# Designing a minibinder for Protease synthase and sporulation negative regulatory protein PAI 1

Target sequence, from Betaproteobacteria: MNHSLVSRPATAADAQNLAALAIQVWLHTYATSGIRQDISAYVLSAFTPDKFTTLINDPRYQLLITEINQHLVAYAQIDFASEDQPEFGSVELQTLYVQEAFTGQGLGSKLLAYCEEIIADRTYWLSSNSNNHRAIAFYARQGFVQHGVTYFEFGGNQYENKVLVKA

Starting binder sequence: MLEVYLIAREILAEDPELDKLVKSIFIRKDDDSDEDEETYFVRVYFKDEDGNKFNILFYIVLS

Predicted structure:
Amino acid sequence: MNHSLVSRPATAADAQNLAALAIQVWLHTYATSGIRQDISAYVLSAFTPDKFTTLINDPRYQLLITEINQHLVAYAQIDFASEDQPEFGSVELQTLYVQEAFTGQGLGSKLLAYCEEIIADRTYWLSSNSNNHRAIAFYARQGFVQHGVTYFEFGGNQYENKVLVKA
Amino acid sequence: MLEVYLIAREILAEDPELDKLVKSIFIRKDDDSDEDEETYFVRVYFKDEDGNKFNILFYIVLS
């Protein structure tokens, strides 16, 4: 059977599928010891069709998706007015998610290249949890350089993210 | 970097009204550091109850 691969901007019609994909990838990545009430409360409130519709309609953000045979398998989310690391500019890659079943096929690289066509010559940055070794290795291969770390606290625990920058 | 973060939290704890507003703490090593004294740039980001954002920059020196 022939396969079509299409990458394109998200539209409001994609919002429900985006919410489902975001929940799936987040849980696979971070809920590795099962699901607790705080985890389920977070993902069900953070990833909703209404929140994705708002992001898709907001010119501050760009959401890009990848479909294979018209099924959503990956998305990226760019914030062009981020205030979280002003030293590294306002362009933040907030999300680059690939469904686990489709990892290892270069989809992350292709979707990142698409993001970079839109970002053009601007410096951009991201933060990735220090324990997400696969993501950090991927970004190192894509030419990101660590410029520091960020710490934040949630639920009485401190978390460390690496701040990665590509000029 | 954990050691520098913990020192920063101790400094912030001296002003509880400010400490409660901490959103995140960015840390990087100053590239001009030598091996006998390591200087770290520390920027603390705050968000108040009204959603206003600000930050404070300071350095921590480890020797």

All structures and outcomes here come from computational prediction, not from experiment.

## 1. I27Y

What happens when Ile27, in the binder's first strand, becomes tyrosine?

Result: The design is predicted to bind worse, so the starting sequence remains the incumbent. Ile27 forms a backbone-to-backbone hydrogen bond with target Val149 and rests against target Tyr151. With tyrosine, no reliable complex emerges, perhaps because the ring is too bulky for this spot.

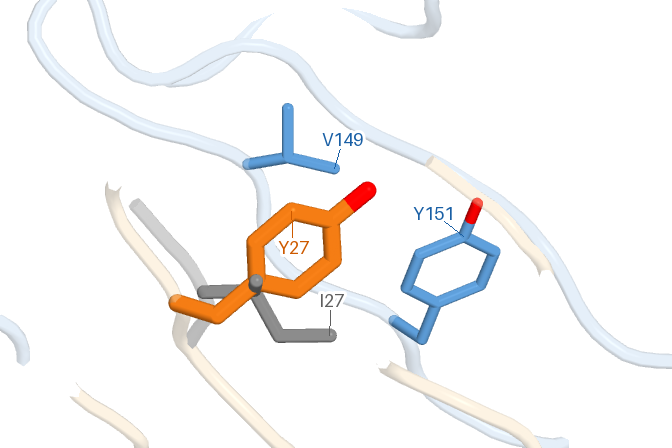
I27Y near target Val149 and Tyr151, with the old side chain in gray, the new one in orange and target residues in blue. Dashes in these pictures mark polar contacts in a single prediction; the text follows the consensus of the predictions, so the two can differ.

## 2. S24M+F26Y

Does that strand benefit from methionine at 24 and tyrosine at 26?

Result: The calculation favors this design, which becomes the incumbent. Binder Ser24 only grazes the target, whereas the longer Met24 reaches target Asp84 and Thr150. Binder Tyr26 stays against target Gln85, Gly148 and Val163, exchanges Phe88 and Val149 for Thr150, and hydrogen-bonds to the His147 backbone.

Elsewhere, binder Tyr45 trades contact with target Pro86 for a hydrogen bond to the Asp84 backbone, and binder Lys23 and Lys53 lose their salt bridges. Either mutation could account for the gain.

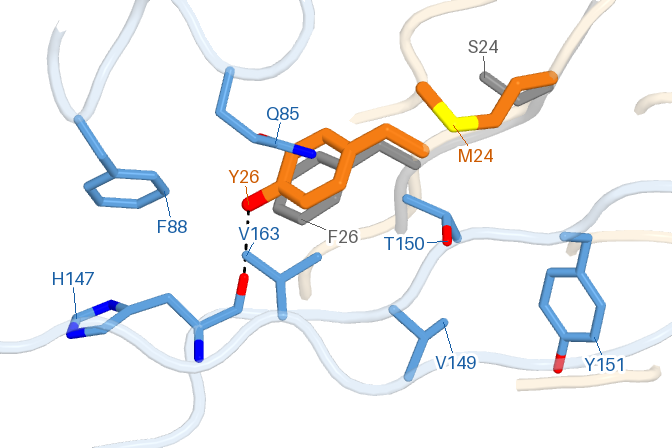
S24M+F26Y with target Gln85, His147, Thr150 and Val163.

## 3. L2R+R28H

What if the binder takes arginine in its first helix and histidine in its first strand?

Result: This is expected to be a much weaker binder, and it has no dependable pose. In the incumbent, Leu2 hydrogen-bonds through its backbone to target Tyr151 and touches Gln158, while binder Arg28 forms a salt bridge with target Glu87. Histidine, shorter and mostly uncharged, is probably a poor substitute, though L2R may also contribute.

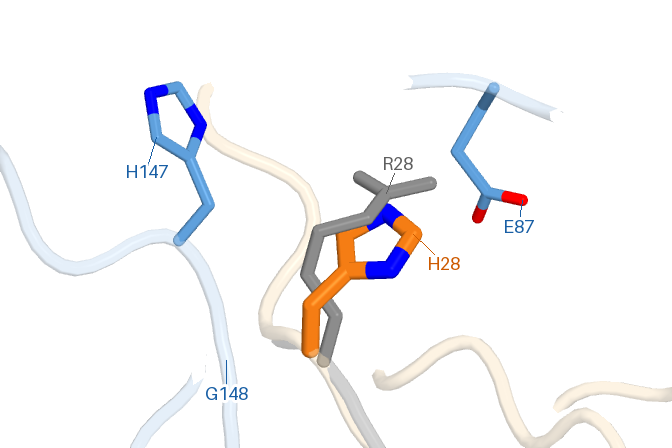
R28H beside target Glu87, His147 and Gly148.

## 4. L2I+Y5K+Y26A

How does the binder respond to two mutations in the first helix and alanine in the first strand?

Result: The design is far inferior by the score, and its placement is uncertain. It gives up the ring of binder Tyr5, which lies against target Tyr151 and Gln158 and hydrogen-bonds to Glu153, along with the well-surrounded ring of binder Tyr26. Losing both is a plausible cause, but L2I cannot be excluded.

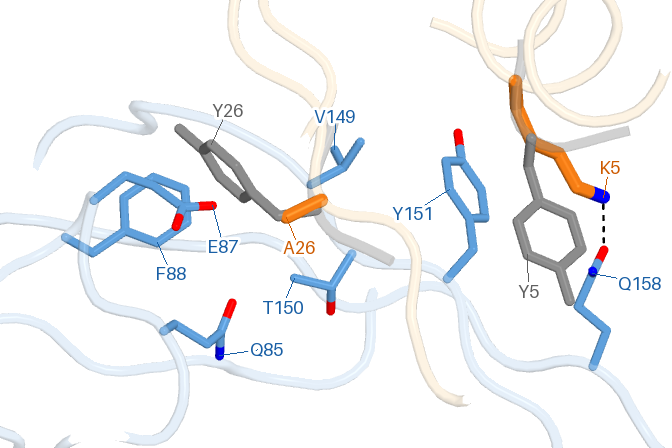
Y5K+Y26A with target Gln85, Thr150, Tyr151 and Gln158.

## 5. Y45F

What follows from removing the hydroxyl of Tyr45, in the binder's second strand?

Result: Predicted binding is better, and this design takes over as incumbent. Tyr45 touches target Asp84 and hydrogen-bonds to its backbone. Phe45 gives up that bond but lies against both Asp84 and Pro86, and binder Lys23 regains its salt bridge with target Asp84. Setting a ring against proline and restoring the charge pair seem to outweigh the lost bond.

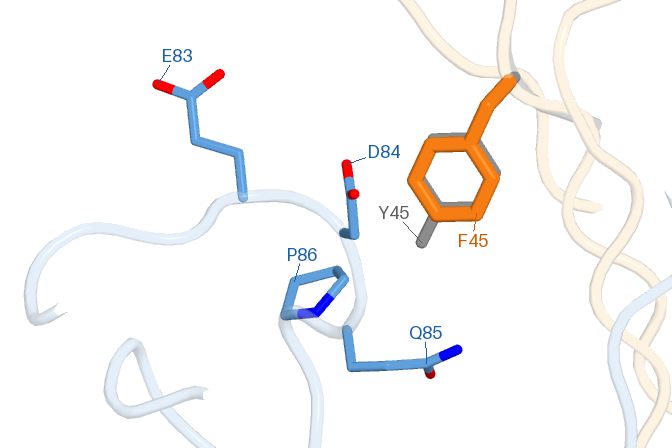
Y45F beside target Glu83, Asp84, Gln85 and Pro86.

## 6. L2S+M24Q+R43A

How do polar residues at binder positions 2 and 24 fare alongside alanine in the second strand?

Result: The calculation disfavors them. Binder Ser2 loses the backbone hydrogen bond to target Tyr151. Binder Gln24 replaces methionine's contacts at target Asp84 and Thr150 with a hydrogen bond to the Asp84 backbone, while Ala43, like the arginine before it, touches target Pro86.

Binder Tyr5 shifts its hydrogen bond from target Glu153 to Gln158, and binder Tyr26 gains contacts with target Pro86 and Glu87. These apparently fail to make up for the losses.

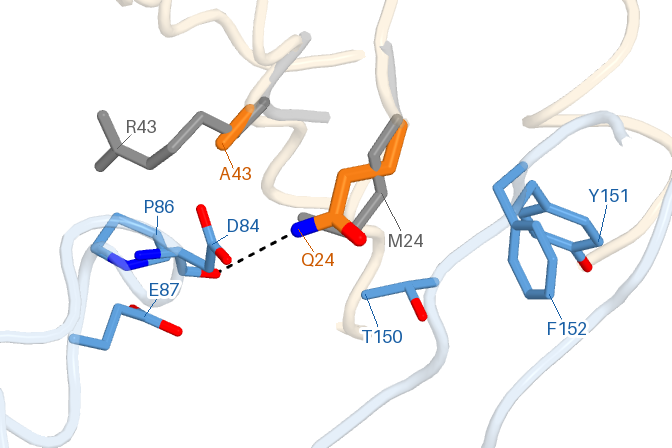
M24Q+R43A with target Asp84, Pro86 and Thr150.

## 7. L2F+D19S+L57D

What about one mutation each in the binder's first helix, second helix and third strand?

Result: This design is superior by the score and is the new incumbent. Binder Phe2 keeps the backbone hydrogen bond to target Tyr151 and adds packing against Tyr151 and Gln158, as a broad ring is well suited to do. Binder positions 19 and 57 make no lasting contact before or after. L2F is therefore the likeliest contributor, although it is not tested alone.

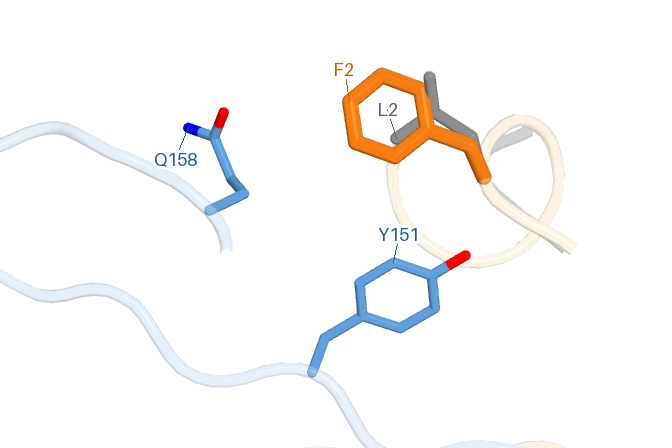
L2F next to target Tyr151 and Gln158.

## 8. M24E

What does a negative charge do at position 24 of the binder's first strand?

Result: The design is predicted to bind far worse. Binder Met24 now lies against target Thr150 and Phe152. Glutamate keeps the Thr150 contact and adds a hydrogen bond there, but loses Phe152. Also gone are binder Lys23's salt bridge to target Asp84 and binder Tyr26's bond to the target His147 backbone. A carboxylate probably sits badly between a hydrophobic ring and the target's acidic loop.

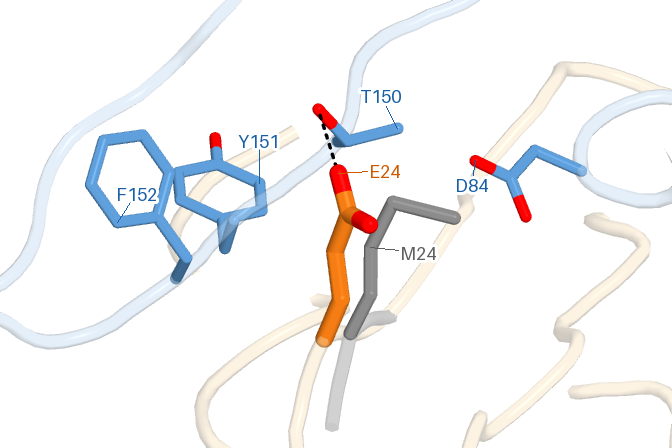
M24E among target Asp84, Thr150, Tyr151 and Phe152.

## 9. M1H+R9K+R28H

What comes of histidines at binder positions 1 and 28, with lysine in the first helix?

Result: A much weaker binder is expected. Two of the mutations preserve contacts: binder His1 still touches target Val149 and Tyr151, and binder Lys9 keeps the salt bridge to target Glu153. Binder His28, however, loses the bridge to target Glu87 and merely brushes His147 and Gly148.

Binder Arg43 pairs with Glu87 instead, and binder Phe2 loses target Gln158. Suspicion again falls on R28H, without proof.

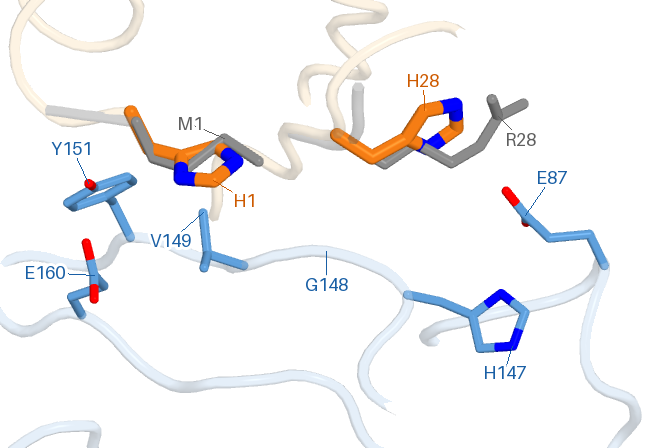
M1H+R28H with target Glu87, His147, Val149 and Tyr151.

## 10. M24Q+E37G+K53L

How does glutamine at binder position 24 do when joined by mutations in a loop and the third strand?

Result: It is strongly disfavored by the calculation. Binder Gln24 retains target Thr150 but, like glutamate, loses Phe152. In both old and new forms, binder position 37 has no persistent contact and position 53 only skims target Glu83. The Phe152 loss may matter, but the contacts alone do not explain so large a drop.

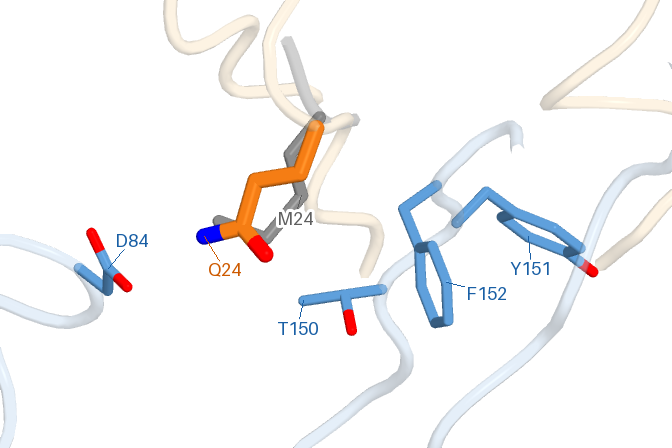
M24Q near target Asp84, Thr150 and Phe152.

## 11. Y5M+I27L+R28L

What is the effect of aliphatic replacements in the binder's first helix and first strand?

Result: This design is inferior by the score. Binder Met5 still meets target Tyr151 and Gln158, and binder Leu27 preserves isoleucine's contacts. Binder Leu28 rests against target His147 but cannot form a salt bridge with Glu87.

Binder Arg43 takes up that bridge, and binder Arg9 gains a hydrogen bond to target Gln158. Losing Arg28 is the most visible cost, though subtler changes of fit at 5 and 27 could count too.

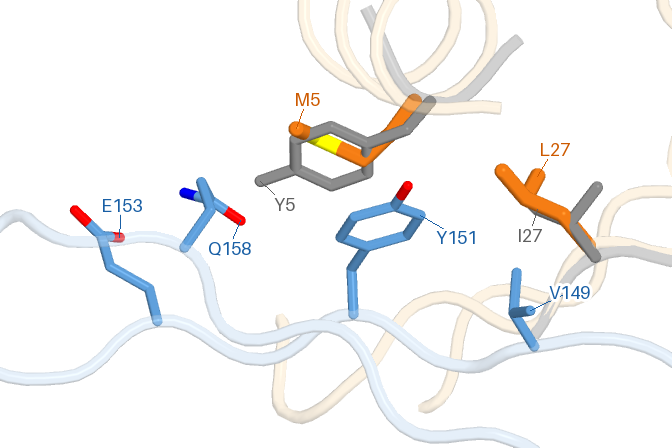
Y5M+I27L with target Val149, Tyr151, Glu153 and Gln158.

## 12. Y5R+Y26R

Can arginine stand in for binder Tyr5 and Tyr26?

Result: The prediction is for far worse binding, with no trustworthy complex. In the incumbent, the rings cover target Tyr151 and Gln158 on one side, and Gln85, Gly148, Thr150 and Val163 on the other. Flexible, charged side chains presumably reproduce that packing poorly, even with acidic target residues nearby.

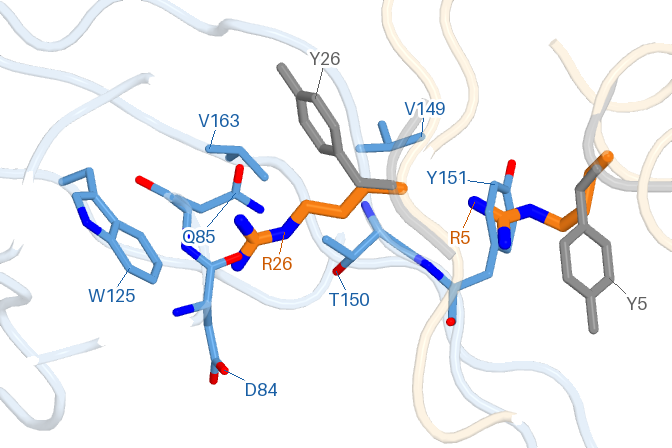
Y5R+Y26R overlaid on the incumbent's pose, with target Gln85, Thr150, Tyr151 and Val163.

## 13. I25L+Y26P

What happens with leucine and proline side by side in the binder's first strand?

Result: The calculation heavily disfavors the pair and settles on no clear pose. In the incumbent, Ile25 and Ile27 pair backbone to backbone with target Tyr151 and Val149. Proline between them removes the Tyr26 ring and, with its constrained backbone and missing amide hydrogen, probably distorts the strand. The share due to I25L is unknown.

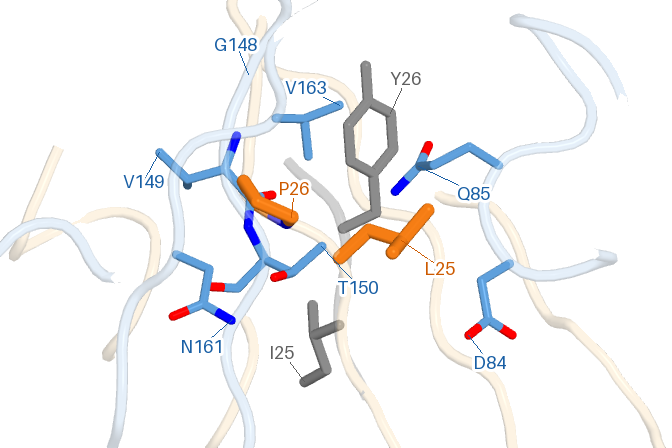
I25L+Y26P overlaid on the incumbent's pose, with target Gly148, Val149, Thr150 and Val163.

## 14. Y26T+R43M

How does threonine serve at binder position 26, together with methionine in the second strand?

Result: The design is expected to be a weaker binder. Binder Thr26 hydrogen-bonds to target Gln85 and Thr150, but tyrosine's packing and its bond to the His147 backbone disappear. Binder Met43 loses arginine's faint contact with target Pro86 and Glu87. Threonine suits a strand, yet seems too small to fill this site.

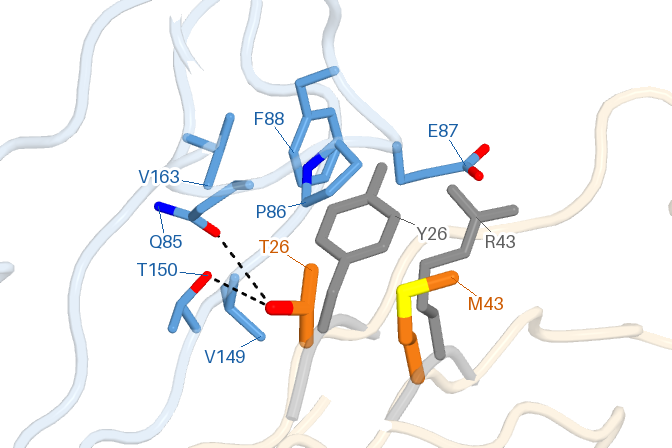
Y26T+R43M with target Gln85, Pro86, Glu87, Thr150 and Val163.

## 15. F2Y+I27V

What changes if binder Phe2 gains a hydroxyl and Ile27 loses a methyl group?

Result: The design is about level by the score, and the incumbent stays. Binder Tyr2 keeps phenylalanine's contacts and adds a hydrogen bond to target Gln158. Binder Val27 maintains the backbone pairing with target Val149 and the contact with Tyr151. Both mutations appear tolerated, although opposing effects could be cancelling.

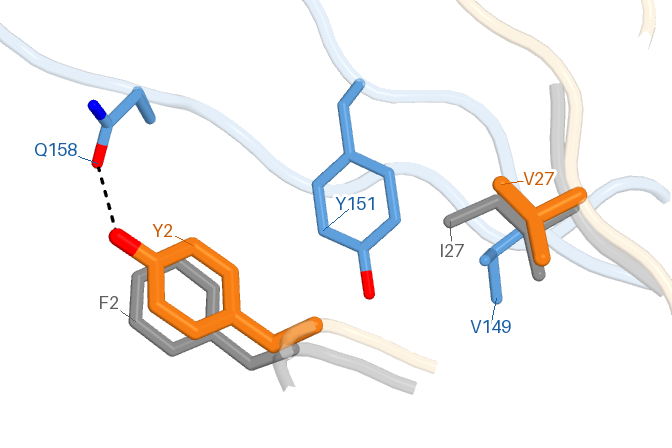
F2Y+I27V with target Val149, Tyr151 and Gln158.

## 16. F2S+R43L+F45R

What if serine enters the binder's first helix while leucine and arginine enter its second strand?

Result: This design is predicted to bind much worse. Binder Ser2 loses the backbone bond and nearly all contact with target Tyr151, and binder Met1 loses Tyr151 too. Binder Arg45 leaves target Asp84 and Pro86 to lie against Glu83 and hydrogen-bond to its backbone. Binder Leu43 makes closer contact with Pro86, but this likely cannot offset the removal of two rings.

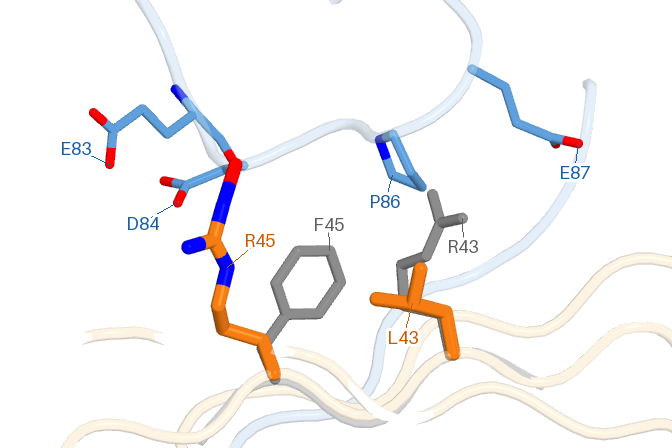
R43L+F45R beside target Glu83, Asp84, Pro86 and Glu87.

## The overall best design

Design 7 is the best, carrying L2F+D19S+S24M+F26Y+Y45F+L57D. It is predicted to bind far better than the starting sequence, and its interface is modelled with confidence.

Final binder sequence: MFEVYLIAREILAEDPELSKLVKMIYIRKDDDSDEDEETYFVRVFFKDEDGNKFNIDFYIVLS

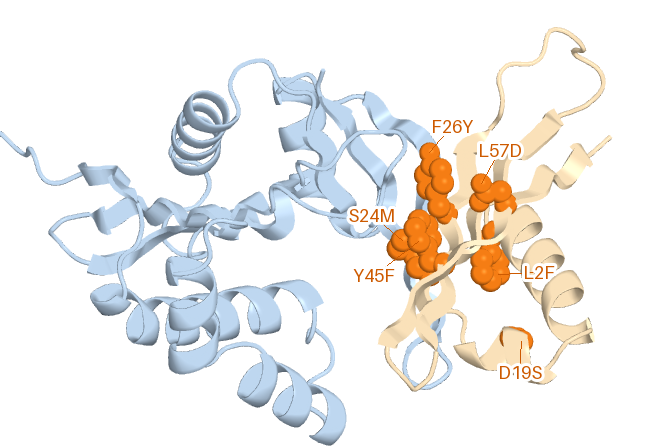
The whole final complex, with the target in pale blue, the binder in pale orange and side chains that differ from the start as orange spheres.

## What this target wants from a binder

The predictions favor a binder strand that pairs with target Val149 and Tyr151 through the backbones of positions 27 and 25. Binder position 27 suits isoleucine and appears to accept valine, while tyrosine there is disfavored.

Around that pairing, the calculation prefers aromatic and hydrophobic side chains. Binder Phe2 (or apparently tyrosine) and Tyr5 cover target Tyr151 and Gln158, with Met1 alongside. Binder Met24 meets target Thr150 and Phe152, and binder Tyr26 fills the space by target Gln85, Gly148 and Val163 while bonding to the His147 backbone. Against target Asp84 and Pro86, phenylalanine is favored over tyrosine at binder position 45.

Positive charges complete the modelled interface: binder Arg9, Lys23 and Arg28 pair with target Glu153, Asp84 and Glu87, respectively.

The predictions argue against glutamate at binder position 24. With less certainty, since these mutations come in combinations, they also disfavor glutamine there, proline in the pairing strand, replacing Arg28, and small or charged substitutes for the interface rings. Here, a new hydrogen bond seldom seems to repay lost packing.